User: The target is the DUF4829 domain-containing protein from Clostridium tetani.
Target sequence: MKKSYMMIIMISILFGVKLIYSNSAESIIKEYYKVIDSQQDVGKYNKLVIEDERLKNLEGIPDIVEKRDILELKKLNVNEHPLLEKELNYKYADEKDNVRYYMIKYDIKFKENVATPVDSGIYYEVITVVKRKNKWLVTTDIRKASFHNDKLTIDS
Starting binder sequence: MSEEEYEEAVRELEKIVERALEKRRKRKKRGANNDALEEYLRKLIRKVSEGDINAAKQLILFYPFFVHSLDDEDERKLRSLKEKFKEREKEQ

Structure prediction before any mutation:
Amino acid sequence: MKKSYMMIIMISILFGVKLIYSNSAESIIKEYYKVIDSQQDVGKYNKLVIEDERLKNLEGIPDIVEKRDILELKKLNVNEHPLLEKELNYKYADEKDNVRYYMIKYDIKFKENVATPVDSGIYYEVITVVKRKNKWLVTTDIRKASFHNDKLTIDS
Amino acid sequence: MSEEEYEEAVRELEKIVERALEKRRKRKKRGANNDALEEYLRKLIRKVSEGDINAAKQLILFYPFFVHSLDDEDERKLRSLKEKFKEREKEQ
């Protein structure tokens, strides 16, 4: 009996599941926020974003974030958000099945004794990802959002 | 994109950043510690005015640090400016 074949199959399945999870849209979004907060590795950044938003260098970015805790990450139904549905139908007309919009809720804490762009606290954003060559990539079309009266409002 | 159109795009970007920085100053107490973020943004704006498209992309791609201080009009303008700078980069 070929018990070694069964072990190889099991290991391959586990490795394949790990690769699928690590390449999920959700994982790519989480890694994106980690990379922009670290400000350290243009190579990592460029692997996460669409080609025409890639950078030659990441220099001089101040290290102001202590931590960003992702509290919620939820795929949006575009038919509930007219601004997103319009964008999907115009900007992404030829690739609609390969575009997703996510709401992210995070709690950001800035470092002590630095000037900050906004106060530490909870924020909502909408982030767009596109699947290119079987890989999810971030677009930097990040939109601020708010959660008010049990409704997510996209402000622009 | 003509040089005149580029210069106008840079001026619009400067206005958006200045509005965001002014709102931040009104929120902060006098004598806040070193303002490395303002120095960084101003350095990038200077590079953009000198024709550095990578600096423009860097400034716009990292606006998540200040997007929540932008009003809706400025947020829309910034996304539009991003597409203009990306188009100019392709022309070079």
All structures and binding effects discussed here are calculated; none has been measured. The first variant is N33A/R76Y, made on the starting design. How does it compare?

Expert: In the binder, N33 sits in the loop after helix 1 and only grazes the target's N113. R76, on helix 4, lightly touches the target's D155 and S156. Predicted binding is essentially unchanged, so the starting design remains the incumbent. A33 keeps the slight contact with N113, while Y76 finds no steady partner. Both original side chains probably contribute little.

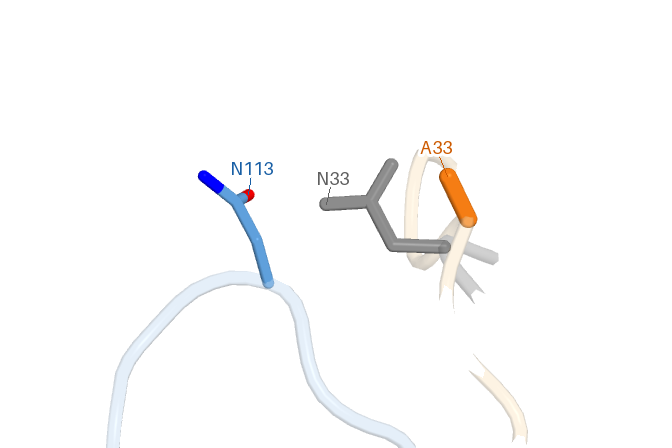
Close-up of N33A with the target's N113; the old side chain is gray, the new one orange and the target blue. These views use one predicted model apiece and draw its polar contacts as dashes; some don't hold up in repeat predictions, and the text doesn't count them.

User: What does L37N/H68F/E75K do?

Expert: L37, on helix 2, rests against the target's P117. H68, on helix 3, packs against Y123, E125 and K144 and hydrogen-bonds to E125. E75, on helix 4, forms a salt bridge with K144 and a hydrogen bond to S156. This variant is predicted to bind far more weakly, and the incumbent stays. N37 shifts to P62 and the backbone of A115, F68 loses E125, and K75 pairs with D155 instead of K144. Putting a positive charge near K144 is a likely part of the cost, but the three substitutions can't be separated.

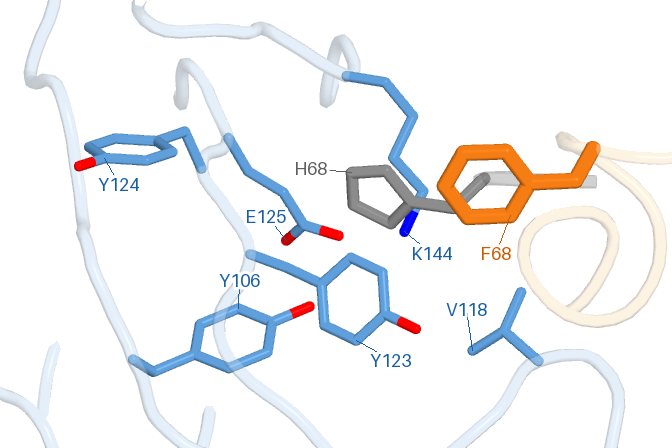
Close-up of H68F beside the target's Y106, V118, Y123, Y124, E125 and K144.

User: Next is N54H/L61E/L70W.

Expert: N54 and L61 are on helix 3. N54 hydrogen-bonds to the backbone of the target's K56, and L61 packs against Y45, E53, L55 and T140. L70, in the following loop, just brushes K144. Predicted affinity stays about the same, so nothing is carried forward. H54 keeps the backbone bond and adds packing on L55 and K56. E61 retains only E53 and T140, and W70 bonds to K144 through its own backbone. Gains and losses may offset each other here.

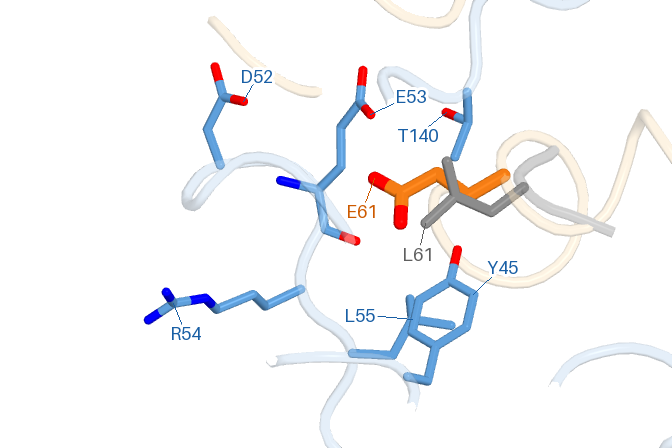
Close-up of L61E with the target's Y45, D52, E53, R54, L55 and T140.

User: And R24A/F62Y/K90S?

Expert: R24, on helix 1, packs against the target's T116 and P117. F62, on helix 3, touches I36, L58 and I61, and K90, near the end of helix 4, barely reaches D52. The variant comes out ahead in the prediction and becomes the incumbent, with all three substitutions. A24 packs on A115, T116 and P117, Y62 touches I61 and I64, and S90 has no steady contact. Binder residues K23 and R27 now also pack on P117. The smaller A24 may allow a closer fit there, though the credit belongs to the set.

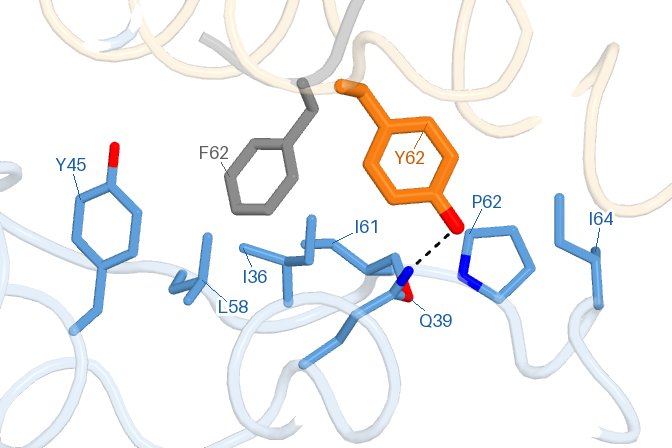
Close-up of F62Y with the target's I36, Q39, Y45, L58, I61, P62 and I64.

User: On that new incumbent, what about Y62F/Y63L?

Expert: Both residues are on helix 3: Y62 contacts the target's I61 and I64, and Y63 packs on I142. There is no real change in predicted affinity, and the incumbent holds. F62 rests on I61 and P62, while L63 still covers I142. Nonpolar contact survives at both positions, which may be why neither hydroxyl seems essential.

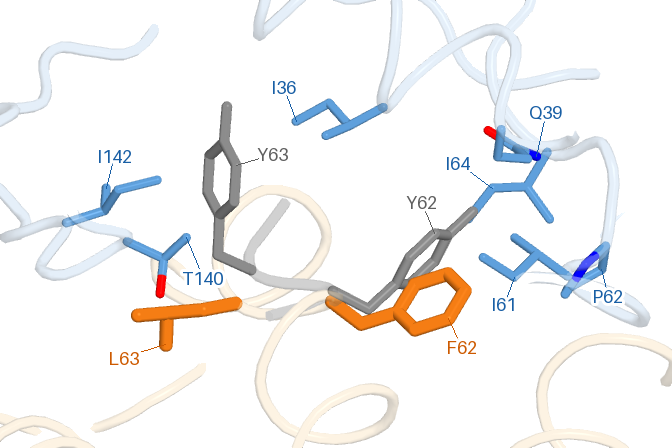
Close-up of Y62F and Y63L with the target's I36, Q39, I61, P62, I64, T140 and I142.

User: How does Q58K/K86P fare?

Expert: Q58, on helix 3, packs on the target's L55 and L58. K86, on helix 4, makes salt bridges with D52 and E53. Predicted binding is reduced, and the incumbent stays. K58 actually gains a hydrogen bond to N57, but P86 has no steady contact. Losing a positive charge opposite two acids is the likelier cause, although the substitutions are tested together.

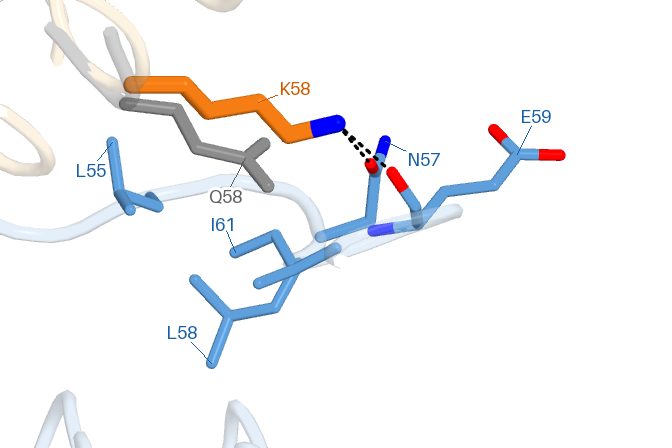
Close-up of Q58K with the target's L55, N57, L58, E59 and I61.

User: Consider A20Y/A36E.

Expert: A20, on helix 1, grazes the target's P117, and A36, on helix 2, grazes P62. Predicted binding is much the same as the incumbent's, which is kept. Y20 now packs on P117 and E36 on P62, but A24 loses A115 and N34 loses its backbone pairing with N113. The added contact may simply be balanced by those losses.

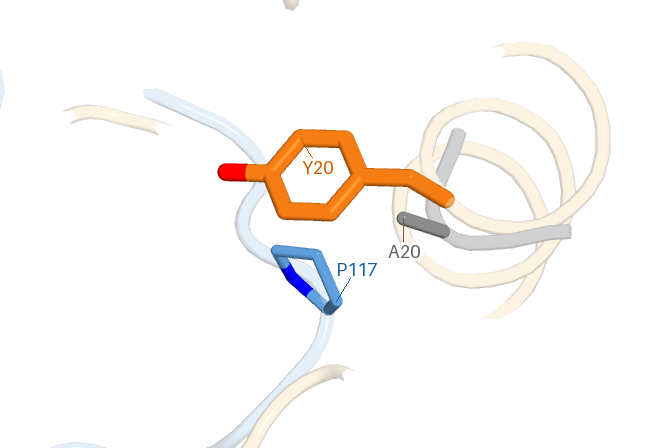
Close-up of A20Y with the target's P117.

User: What of Y63L/F65L?

Expert: On helix 3, Y63 packs on the target's I142 and F65 on I64. The prediction hardly moves, so the incumbent remains. L63 has no steady contact this time, and L65 packs on V65 instead of I64. Leucine at 65 is still nonpolar, which plausibly suits this greasy patch.

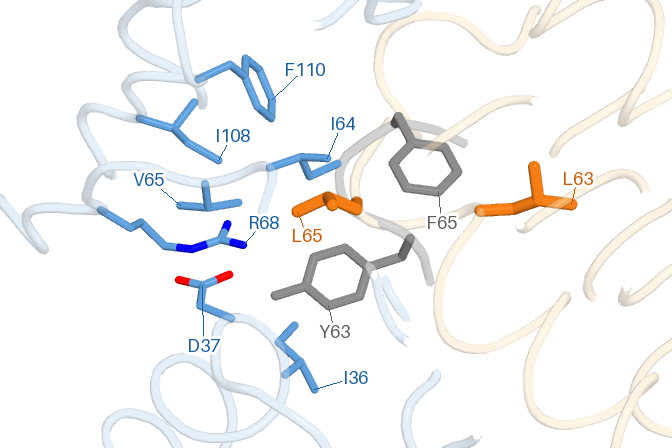
Close-up of F65L and Y63L with the target's I36, D37, I64, V65, R68, I108 and F110.

User: Then A32Q/P64T?

Expert: A32, in the loop after helix 1, packs on the target's N113. P64, on helix 3, barely touches I36. This pair is predicted to bind more tightly and becomes the incumbent, adding A32Q and P64T to the earlier three substitutions. Q32 hydrogen-bonds to the backbone of E112 and V114 and packs on N113, V114 and A115; T64 packs on I142. A longer, polar side chain at 32 probably helps by reaching the exposed backbone, but T64 may share the credit.

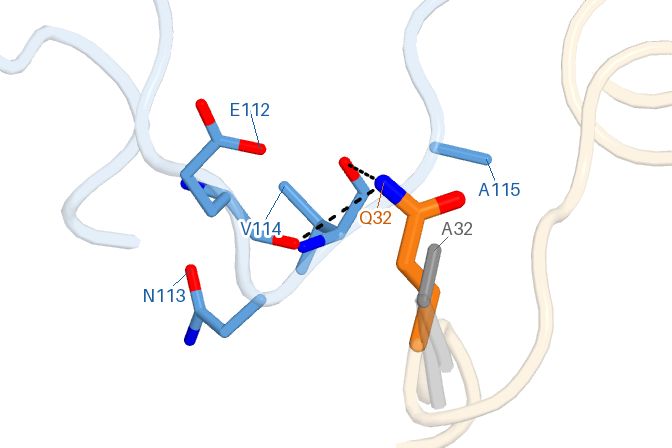
Close-up of A32Q with the target's E112, N113, V114 and A115.

User: On this incumbent, how about R27K/K43D/Q58M?

Expert: R27, on helix 1, hydrogen-bonds to the backbone of the target's T116 and V118, packs on P117, V118 and D119, and forms a salt bridge with D119. K43, on helix 2, pairs with E59. Q58, on helix 3, packs on L55 and hydrogen-bonds to N57 and the backbone of E59. Predicted affinity is level with the incumbent's, which stays. K27 keeps P117 and the D119 salt bridge, D43 touches nothing steadily, and M58 packs on L55, L58 and I61. The retained positive charge at 27 may soften the loss of hydrogen bonds.

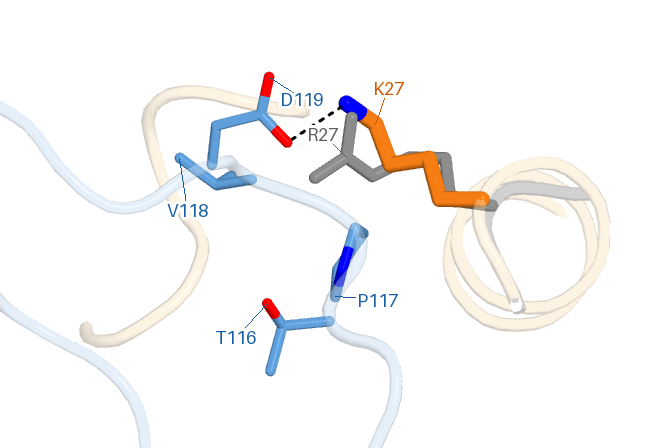
Close-up of R27K with the target's T116, P117, V118 and D119.

User: And K23F/L61T/H68Y?

Expert: K23, on helix 1, packs on the target's P117. On helix 3, L61 packs on Y45 and I61, while H68 packs on Y123, E125 and K144 and hydrogen-bonds to the backbone of Y124. The variant falls behind in the prediction, leaving the incumbent in place. F23 still packs on P117, T61 keeps Y45 but not I61, and Y68 loses E125 while adding a bond to the backbone of A145. The smaller, more polar T61 may weaken nonpolar packing, but the cause isn't isolated.

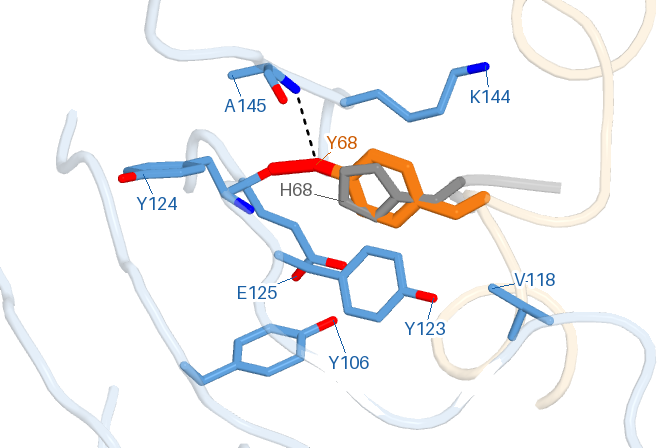
Close-up of H68Y with the target's Y106, V118, Y123, Y124, E125, K144 and A145.

User: What happens with Q32N/L44F/R76M?

Expert: Q32 makes the loop contacts already described, from the target's E112 to A115. L44, on helix 2, has no steady contact, and R76, on helix 4, packs on S156. Predicted affinity decreases, and the incumbent is retained. N32 loses every steady contact, F44 gains G60, and M76 still packs on S156. Asparagine has the same amide but is shorter, so reach is a reasonable suspect.

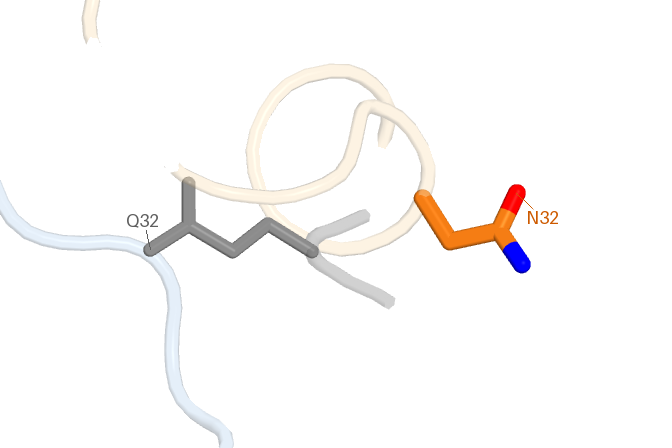
Close-up of Q32N with the old binder laid onto the new pose; no target residue is close enough to be drawn.

User: Next, L37V/L61Y/H68V.

Expert: L37 now packs on the target's P62; L61 and H68 have the contacts given for K23F/L61T/H68Y. This variant is predicted to bind more weakly, so the incumbent stands. V37 keeps P62, and Y61 spreads over I36, Y45, L55, L58 and I61. V68 keeps Y123 and E125 but loses K144 and the backbone bond to Y124. Valine's side chain cannot hydrogen-bond, which may outweigh the extra packing at 61.

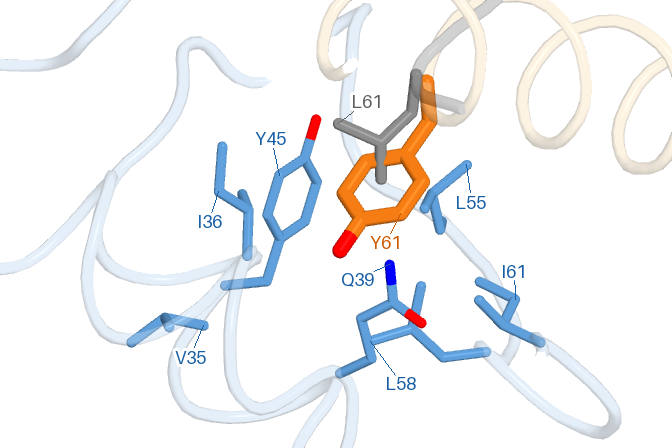
Close-up of L61Y with the target's V35, I36, Q39, Y45, L55, L58 and I61.

User: How does Q32W/K57D/E75R compare?

Expert: Q32 bonds to the backbone of the target's E112 and V114. K57, on helix 3, bonds to the backbone of D52 and R54 and packs on E53 and L55. E75 bonds to S156 and the backbone of K144, and packs on K144. Predicted affinity is lower, and the incumbent is unchanged. W32 packs widely but keeps only the E112 bond, D57 retains just L55, and R75 pairs with D155 while crowding K144 with like charge. Unfavorable charge at 57 and 75 is a plausible reason.

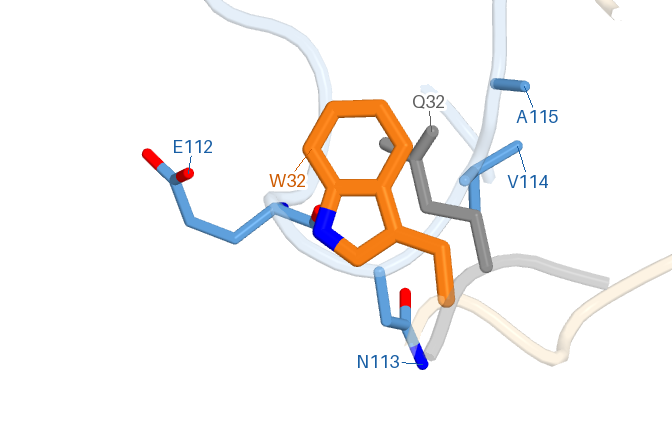
Close-up of Q32W with the target's E112, N113, V114 and A115.

User: And L37F/Y40E/F66Y?

Expert: L37 packs on the target's P62. Y40, also on helix 2, packs on E59, G60, I61 and P62 and bonds to the backbone of E59. F66, on helix 3, packs on I64, F110, T116 and P117. Predicted binding is reduced, so the incumbent survives. F37 adds I64, E40 barely touches G60 and P62, and Y66 loses T116 and P117 while gaining V65. Swapping an aromatic ring for a negative charge beside E59 probably hurts, though F66Y may contribute.

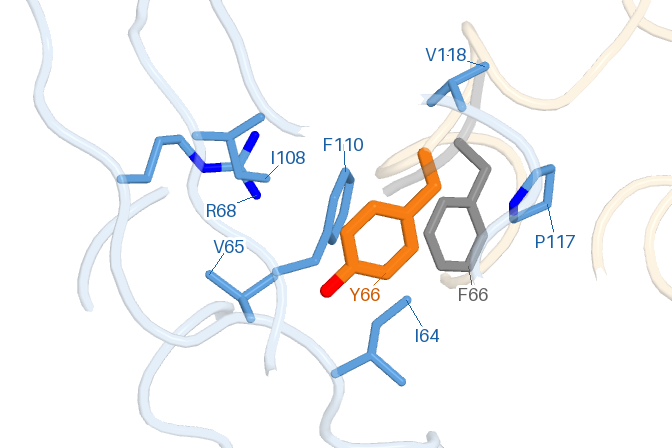
Close-up of F66Y with the target's I64, V65, R68, I108, F110, P117 and V118.

User: Which design is best overall, and what does this target want from a binder?

Expert: The best is the incumbent carrying R24A, A32Q, F62Y, P64T and K90S, predicted to bind more tightly than the starting design.
Final binder sequence: MSEEEYEEAVRELEKIVERALEKARKRKKRGQNNDALEEYLRKLIRKVSEGDINAAKQLILYYTFFVHSLDDEDERKLRSLKEKFKERESEQ

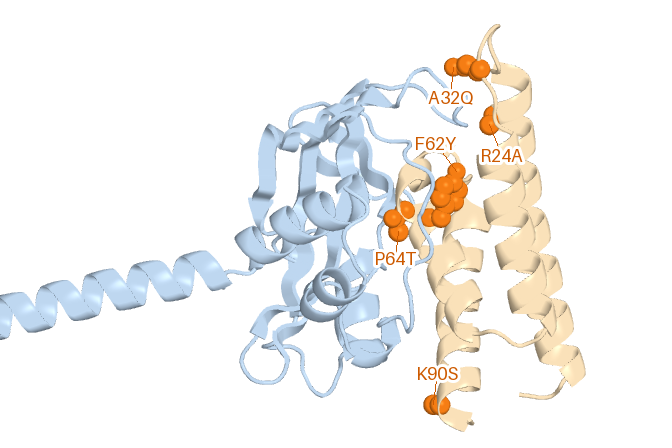
The whole final complex, with the target pale blue, the binder pale orange and the side chains that differ from the start shown as orange spheres.

The predictions favor matching each patch of the target. Its loop from E112 to P117 appears to suit a small residue at binder position 24 and glutamine at 32; asparagine and tryptophan at 32 both appear in variants predicted to be weaker. Position 27 favors a positive charge facing D119, and lysine serves about as well as arginine.

The target's acidic D52 and E53 favor lysine at 86, and probably at 57, where the side chain also reaches backbone. Near K144, position 75 favors glutamate: lysine and arginine there both occur in variants predicted to be weaker. Histidine at 68 looks worth keeping, since phenylalanine, tyrosine and valine all coincide with predicted losses, but never alone.

Around I61, P62 and I64, the binder wants nonpolar or aromatic side chains: leucine at 37, tyrosine at 40 and phenylalanine at 66. Positions 62, 63 and 65 tolerate nonpolar swaps, and 61 is harder to read, since glutamate there came at no clear predicted cost while threonine and tyrosine sit in variants predicted to be weaker. What to avoid is charge reversal at 57 or 75, loss of the positive charge at 86, and assuming that more contact means a higher predicted affinity. All of these substitutions were tested in groups, so each lesson is a lead to test singly.